The target is a response regulatory domain-containing protein.

Target sequence: MHETALAGRRILVVEDDYLLAESLNDLLVEAGVDVVGPVGNVPDALSLVASGQAIDGALLDVNVRGQAVFPVADALMKRGVPFSFCSGYDRYTLPQRFAHLSYCMKPYNARTITSLLSHQTETANH

Starting binder: MARRRFRNMTRRQKRRLLRRLKRKLYLLKGMINKPKDLKKLKKRLRGQKHRSLNDMTDAELKDYAEKNAEIIKEQYPEVKEKIRELEEELQ

Backbone model:
């Protein structure tokens, strides 16, 4: 079972909607994840990534308070941290450098999120 | 006793989740109630790590609570039940 594969992982969550961020946090914590954040804006997310805090993966809302999350994605990429995008609307607006990455549609559910994060680990280990 | 929901969590993680859920329940109750509680709620959110609510004006917070009223009312009993389950597991 993949249910325990996430236990102990440190996952950054960038999501600006309070209720969605809290629901995602609860779902991840119930899977044994140590959530980094959640944070609801690009500057705070950049500060977390810059802090050197351990991050094993990330879930990034594409549009955060009207700002594109791509500077955060670039910072994670520089650190070699795998990540995935989530969006309610525009899966086709990603810059080409991210076009092949895994993509999550809102609203979140446990199976989809667990599968997405498990894929991050497999990719990072290569 | 059904332990399915929290089976992947350490005791420390369960205690941390319980504290977060109690805070969430307080916030949900505040959002269900009307404007005087929303001002108090905003004060309580200052210094919290999740800045999306802290950055809202009083009018924006009121609007958020109204737009999400059905979701909030739906979540309130669910959060209350999770708290009960966690408290039982931690006894």
């Amino acid at each position: 079972m993949h249910e325990t594969a996430l236990a102990g992982r440190r996952i950054l969550v960038v999501e600006d909607d309070y209720l969605l961020a809290e629901s995602l946090n609860d779902l991840l914590v119930e899977a044994g994840v140590d959530v980094v954040g959640p944070v609801g804006n690009v500057p705070d997310a950049l500060s977390l990534v810059a802090s050197g805090q351990a991050i094993d993966g990330a879930l990034l809302d594409v549009n955060v308070r009207g700002q594109a999350v791509f500077p955060v994605a670039d910072a994670l990429m520089k650190r070699g941290v795998p990540f995935s995008f989530c969006s309610g609307y525009d899966r086709y607006t990603l810059p080409q450098r991210f076009a092949h990455l895994s993509y999550c549609m809102k609203p979140y559910n446990a199976r989809t999120i667990t599968s997405l994060l498990s894929h991050q680990t497999e990719t990072a280990n290569h | 006793m059904a332990r399915r929901r929290f089976r992947n969590m350490t005791r420390r993680q369960k205690r941390r989740l319980l504290r977060r859920l109690k805070r969430k329940l307080y916030l949900l109750k505040g959002m269900i109630n009307k404007p005087k509680d929303l001002k108090k709620l905003k004060k309580r959110l200052r210094g919290q790590k999740h800045r999306s609510l802290n950055d809202m004006t009083d009018a924006e917070l009121k609007d958020y609570a109204e737009k999400n009223a059905e979701i909030i009312k739906e979540q309130y009993p669910e959060v209350k039940e999770k708290i009960r389950e966690l408290e039982e597991e931690l006894q």

All structures and binding outcomes here are computed predictions, and none has been measured.

## Design 1

What effect does Ile72 to Tyr in the binder have on binding?

Prediction: Strongly unfavourable; binding is expected to suffer greatly. Ile72, in helix 3, rests against target Leu19. With tyrosine, the binder cannot be placed reliably, perhaps because the larger ring does not fit. The starting binder remains the incumbent, the best design so far.

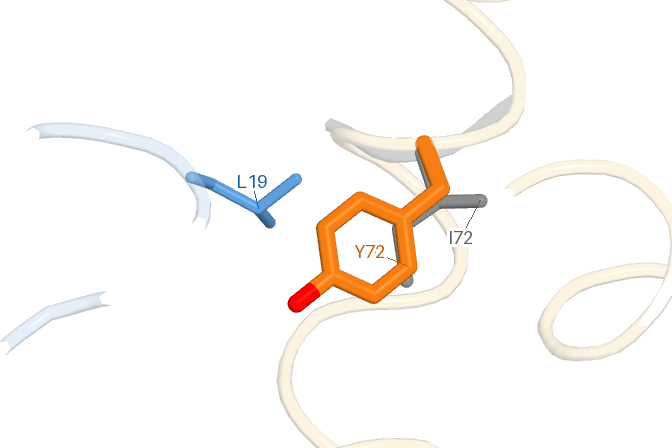
Ile72 to Tyr near target Leu19, overlaid on the earlier pose, with the old side chain gray, the new orange and the target blue. Here and below, any dashes link polar atoms that lie close in one sampled model; only those that persist from model to model count as bonds in the text.

## Design 2

Would Arg51 to Tyr make the binder better?

Prediction: Probably, yes. In its loop, Arg51 has no steady partner. Tyrosine lies against target Asp16, Tyr18 and Ala21, and hydrogen-bonds to target Glu22 and, through its backbone, Arg65. Binder His50 also gains a backbone hydrogen bond with target Gly40. The benefit may come from these contacts or from removing arginine. This becomes the incumbent.

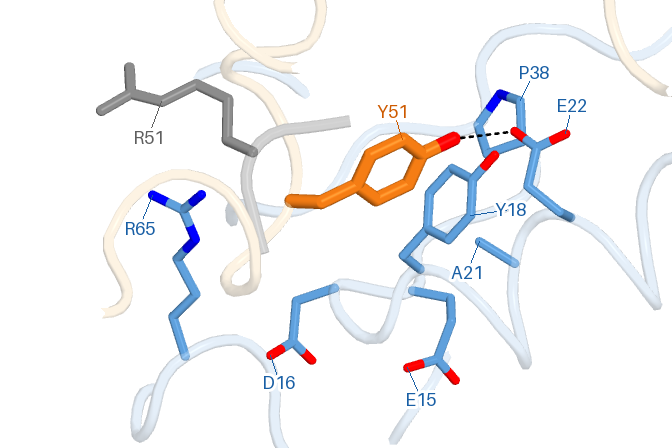
Arg51 to Tyr near target Asp16, Tyr18 and Glu22, with the old binder overlaid on the new pose.

## Design 3

Does His50 to Asn affect how the binder binds?

Prediction: It doesn't appear to. This loop residue trades hydrogen bonds with target Gly40 and Asp44 for packing against Val39 and Asp44, while binder Gln75 loses its bond to target Ser23. The changes may offset one another. The incumbent stays.

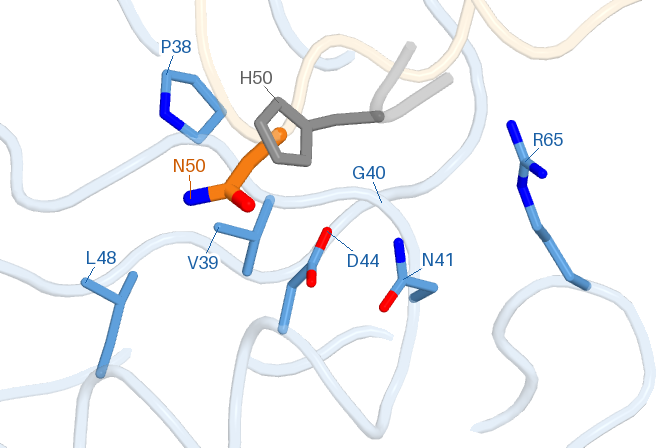
His50 to Asn near target Val39, Gly40 and Asp44.

## Design 4

What is the combined effect of Arg16 to Lys, Arg20 to Asn and Gln48 to Ala?

Prediction: Unfavourable; modelled binding suffers. In helix 2, the short, neutral Asn20 loses arginine's salt bridge to target Glu22 and only grazes target Asn25. Binder positions 16 and 48 give up marginal contacts. The lost bridge is a plausible cause, but no substitution is isolated. None is kept.

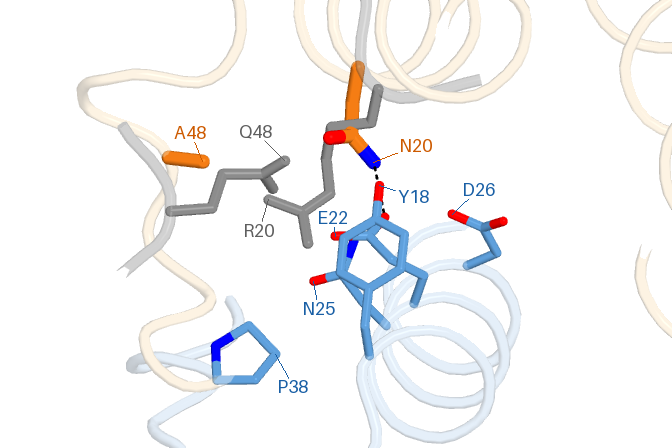
Arg20 to Asn and Gln48 to Ala near target Tyr18, Glu22 and Asn25.

## Design 5

Would Arg5 to Gln, Arg20 to Lys and Leu53 to Thr make the binder better?

Prediction: Probably not; it looks far worse. In the incumbent, Arg5 in helix 1 touches target Glu30, Arg20 pairs with target Glu22, and loop residue Leu53 leans on target Tyr18. The variant has no dependable pose, so blame cannot be apportioned. The incumbent stands.

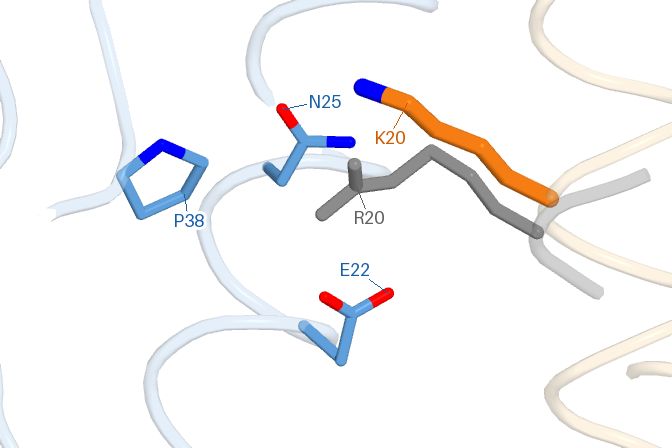
Arg20 to Lys near target Glu22, Asn25 and Pro38.

## Design 6

Does Lys24 to Arg affect binding?

Prediction: It seems to; computed binding improves. This helix 2 position keeps its salt bridge to target Asp26 and its packing against Glu22, adding contact with target Tyr18 and a hydrogen bond to the Glu22 backbone. Arginine's broad guanidinium group may reach more partners. Binder Lys82 also gains a bridge to target Asp26. Arg24 is carried forward.

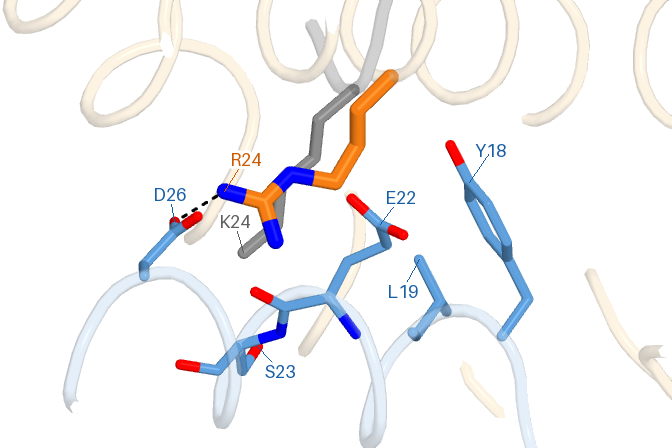
Lys24 to Arg near target Tyr18, Glu22 and Asp26.

## Design 7

How would you characterise the effect of Tyr51 to Lys?

Prediction: Neutral; modelled binding is about the same. Lysine gives up the ring's contacts but forms a salt bridge with target Asp44, which may compensate. The incumbent keeps Tyr51.

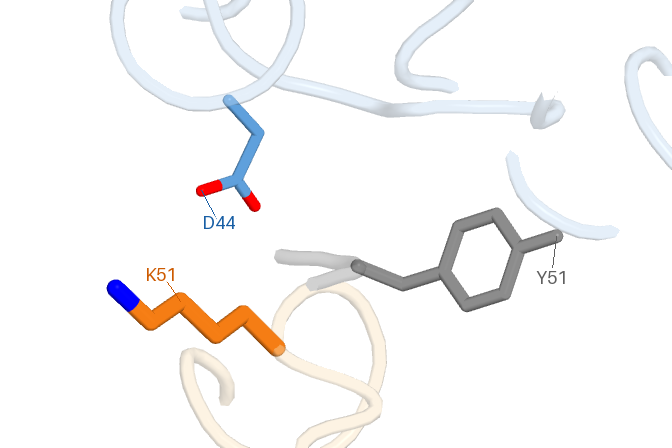
Tyr51 to Lys near target Asp44, with the old binder overlaid on the new pose.

## Design 8

Would Tyr64 to Met make the binder better?

Prediction: Probably not; it looks worse. Tyr64, in helix 3, packs against target Asp17 and Leu19 and hydrogen-bonds to Asp17 and the Leu19 backbone. Methionine touches target Tyr18 and Leu19 but lacks the hydroxyl, suggesting that packing alone is insufficient here. Tyr64 stays.

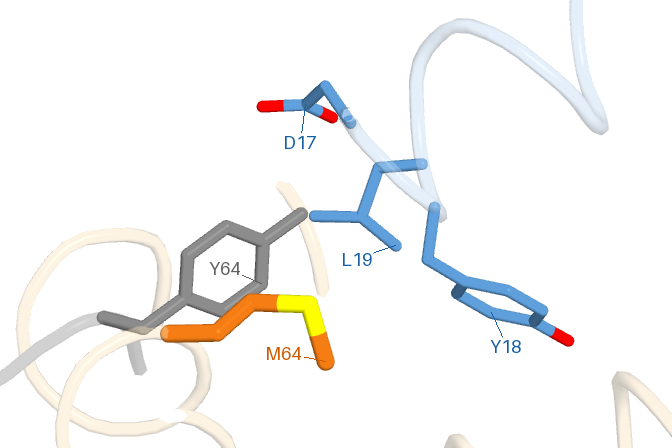
Tyr64 to Met near target Asp17, Tyr18 and Leu19.

## Design 9

Does Arg23 to Glu affect binding?

Prediction: It doesn't appear to. Either residue at this helix 2 position merely brushes target Tyr18, which may explain why reversing the charge is tolerated. The incumbent is unchanged.

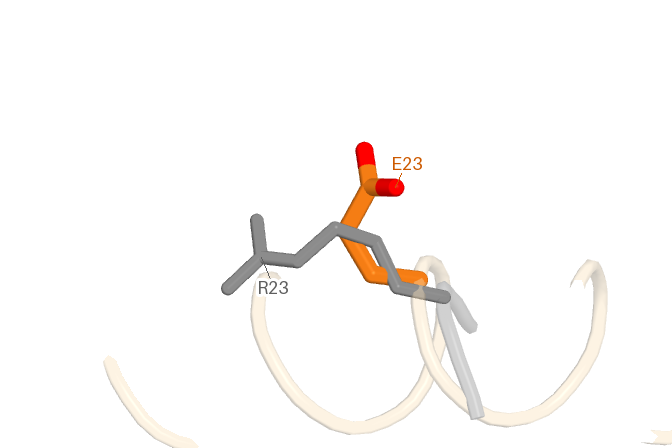
Arg23 to Glu, with no target residue close enough to draw.

## Design 10

What effect does Asn8 to Gln have?

Prediction: Neutral; expected binding is essentially unaltered. The longer amide keeps this loop's contact with target Ala31 and also reaches target Glu3, apparently to little benefit. Asn8 stays.

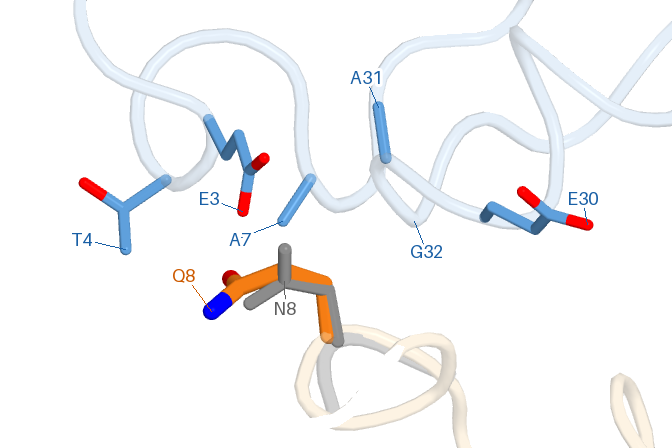
Asn8 to Gln near target Glu3 and Ala31.

## Design 11

Would Asn8 to Glu make the binder better?

Prediction: Probably not; it looks unchanged. Glutamate sits against target Ala31 as asparagine does, so this contact seems to tolerate a negative charge. The incumbent remains.

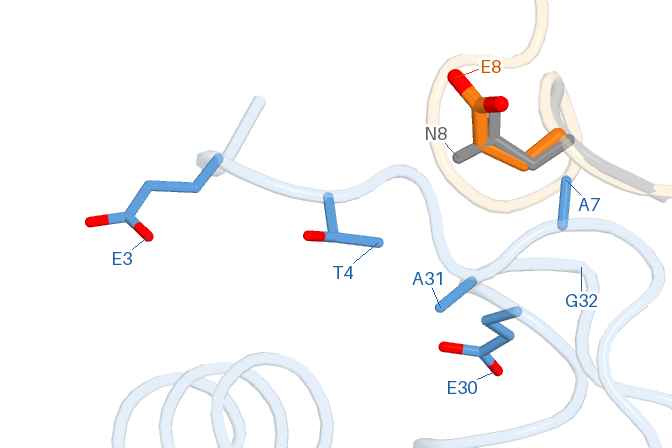
Asn8 to Glu near target Glu3, Glu30 and Ala31.

## Design 12

Do Asn8 to Arg, Met9 to Asn and Leu27 to Met together affect binding?

Prediction: They seem to; modelled binding weakens. Loop positions 8 and 9 let go of target Val29, Glu30 and Ala31, and binder Gln13 loses hydrogen bonds to target Gly32 and Asp34. In helix 2, Met27 preserves contact with target Tyr18. The loop's disengagement may be responsible, though no substitution is tested alone. None is kept.

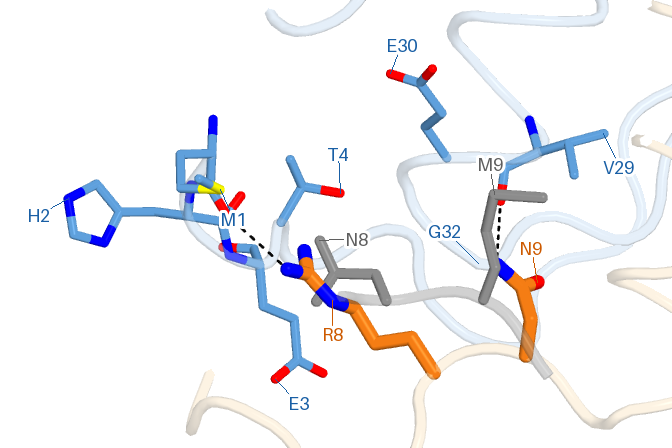
Asn8 to Arg and Met9 to Asn near target Val29, Glu30 and Gly32.

## Design 13

What is the combined effect of Leu17 to Tyr, His50 to Asn and Ile71 to Thr?

Prediction: Favourable; computed binding improves. In helix 2, Leu17 only skims the target, whereas Tyr17 lies against target Asp26, Val29 and Glu30 and hydrogen-bonds to both acids. Asn50 keeps the backbone bond to target Gly40 but loses Asp44, and Thr71 in helix 3 grazes target Leu19.

A ring bearing a hydroxyl plausibly suits the partly nonpolar, partly acidic patch around target Val29, but its contribution is not isolated. All three substitutions join the incumbent.

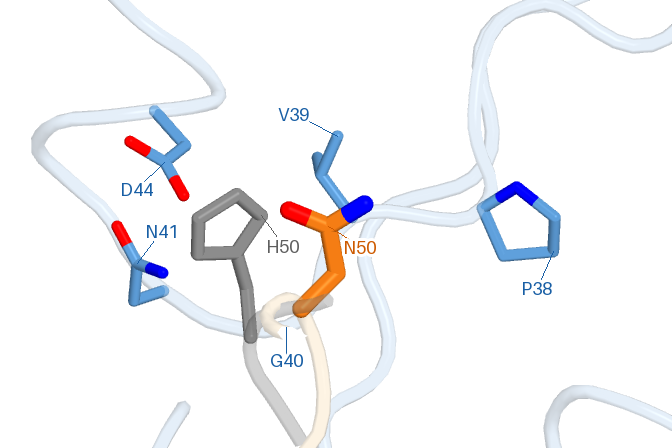
His50 to Asn near target Gly40, Asn41 and Asp44.

## Design 14

Would Tyr51 to Pro make the binder better?

Prediction: Probably not; it looks unchanged. Proline only brushes target Gly40, Asn41 and Asp44, and binder Asn50 and Ser52 lose their backbone pairing with target Gly40 and Asp16. The contacts do not explain why this costs so little. Tyr51 stays.

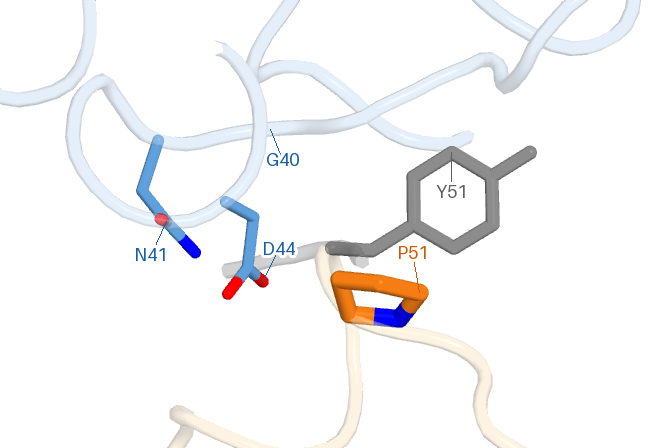
Tyr51 to Pro near target Gly40, Asn41 and Asp44, with the old binder overlaid on the new pose.

## Design 15

Does Ser52 to Asn affect binding?

Prediction: It doesn't appear to. This loop residue keeps its packing and backbone pairing with target Asp16, while its side-chain hydrogen bond moves from the backbone of target Asp16 to that of Tyr18, seemingly an even trade. Ser52 is retained.

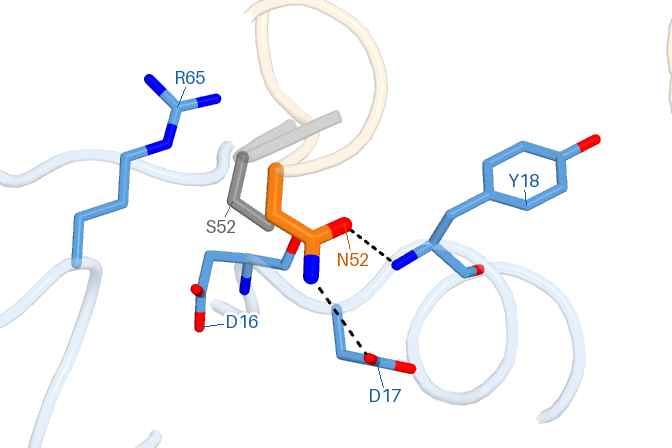
Ser52 to Asn near target Asp16 and Tyr18.

## Design 16

How would you characterise the effect of Asn33 to Glu?

Prediction: Neutral; modelled binding is about the same, probably because neither residue at this helix 2 position steadily touches the target. The incumbent stands.

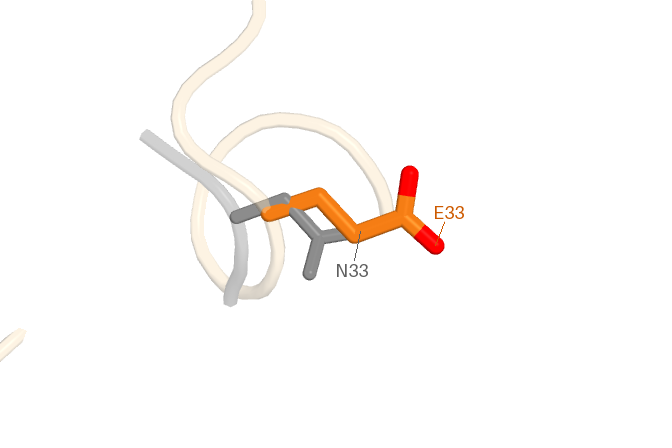
Asn33 to Glu, with no target residue close enough to draw.

## What this target wants

Design 13 is the overall best, predicted to bind far better than the start. It carries Leu17 to Tyr, Lys24 to Arg, His50 to Asn, Arg51 to Tyr and Ile71 to Thr.

Final binder: MARRRFRNMTRRQKRRYLRRLKRRLYLLKGMINKPKDLKKLKKRLRGQKNYSLNDMTDAELKDYAEKNAETIKEQYPEVKEKIRELEEELQ

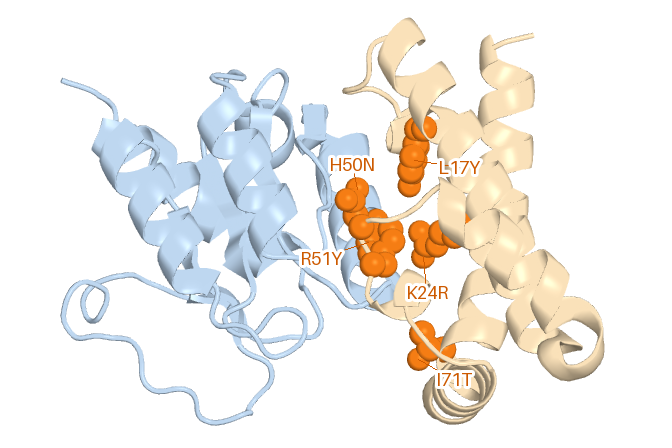
The final complex, with the target pale blue, the binder pale orange and the substituted side chains as orange spheres.

The predictions favour positive side chains and hydrogen-bond donors facing the target's acidic helix: binder Arg20 at target Glu22, Arg24 at Asp26, and binder Tyr17 and Lys82 at Asp26 and Glu30. They also favour nonpolar cover, with binder Met9 on target Val29, binder Leu27 and Leu53 on Tyr18, and binder Ile72 on Leu19. Beside target Asp17, binder Tyr64 supplies both packing and hydrogen bonds. Single substitutions support Arg24, Tyr64 and Ile72; the others rest on contacts or grouped changes.

At binder position 51, tyrosine is preferred to arginine, but lysine and proline do about as well as tyrosine, so the ring seems dispensable. Positions 8, 23, 33, 50 and 52 tolerate the single substitutions tried. The predictions argue against tyrosine at 72, methionine at 64, and combinations that replace Arg20 or Met9.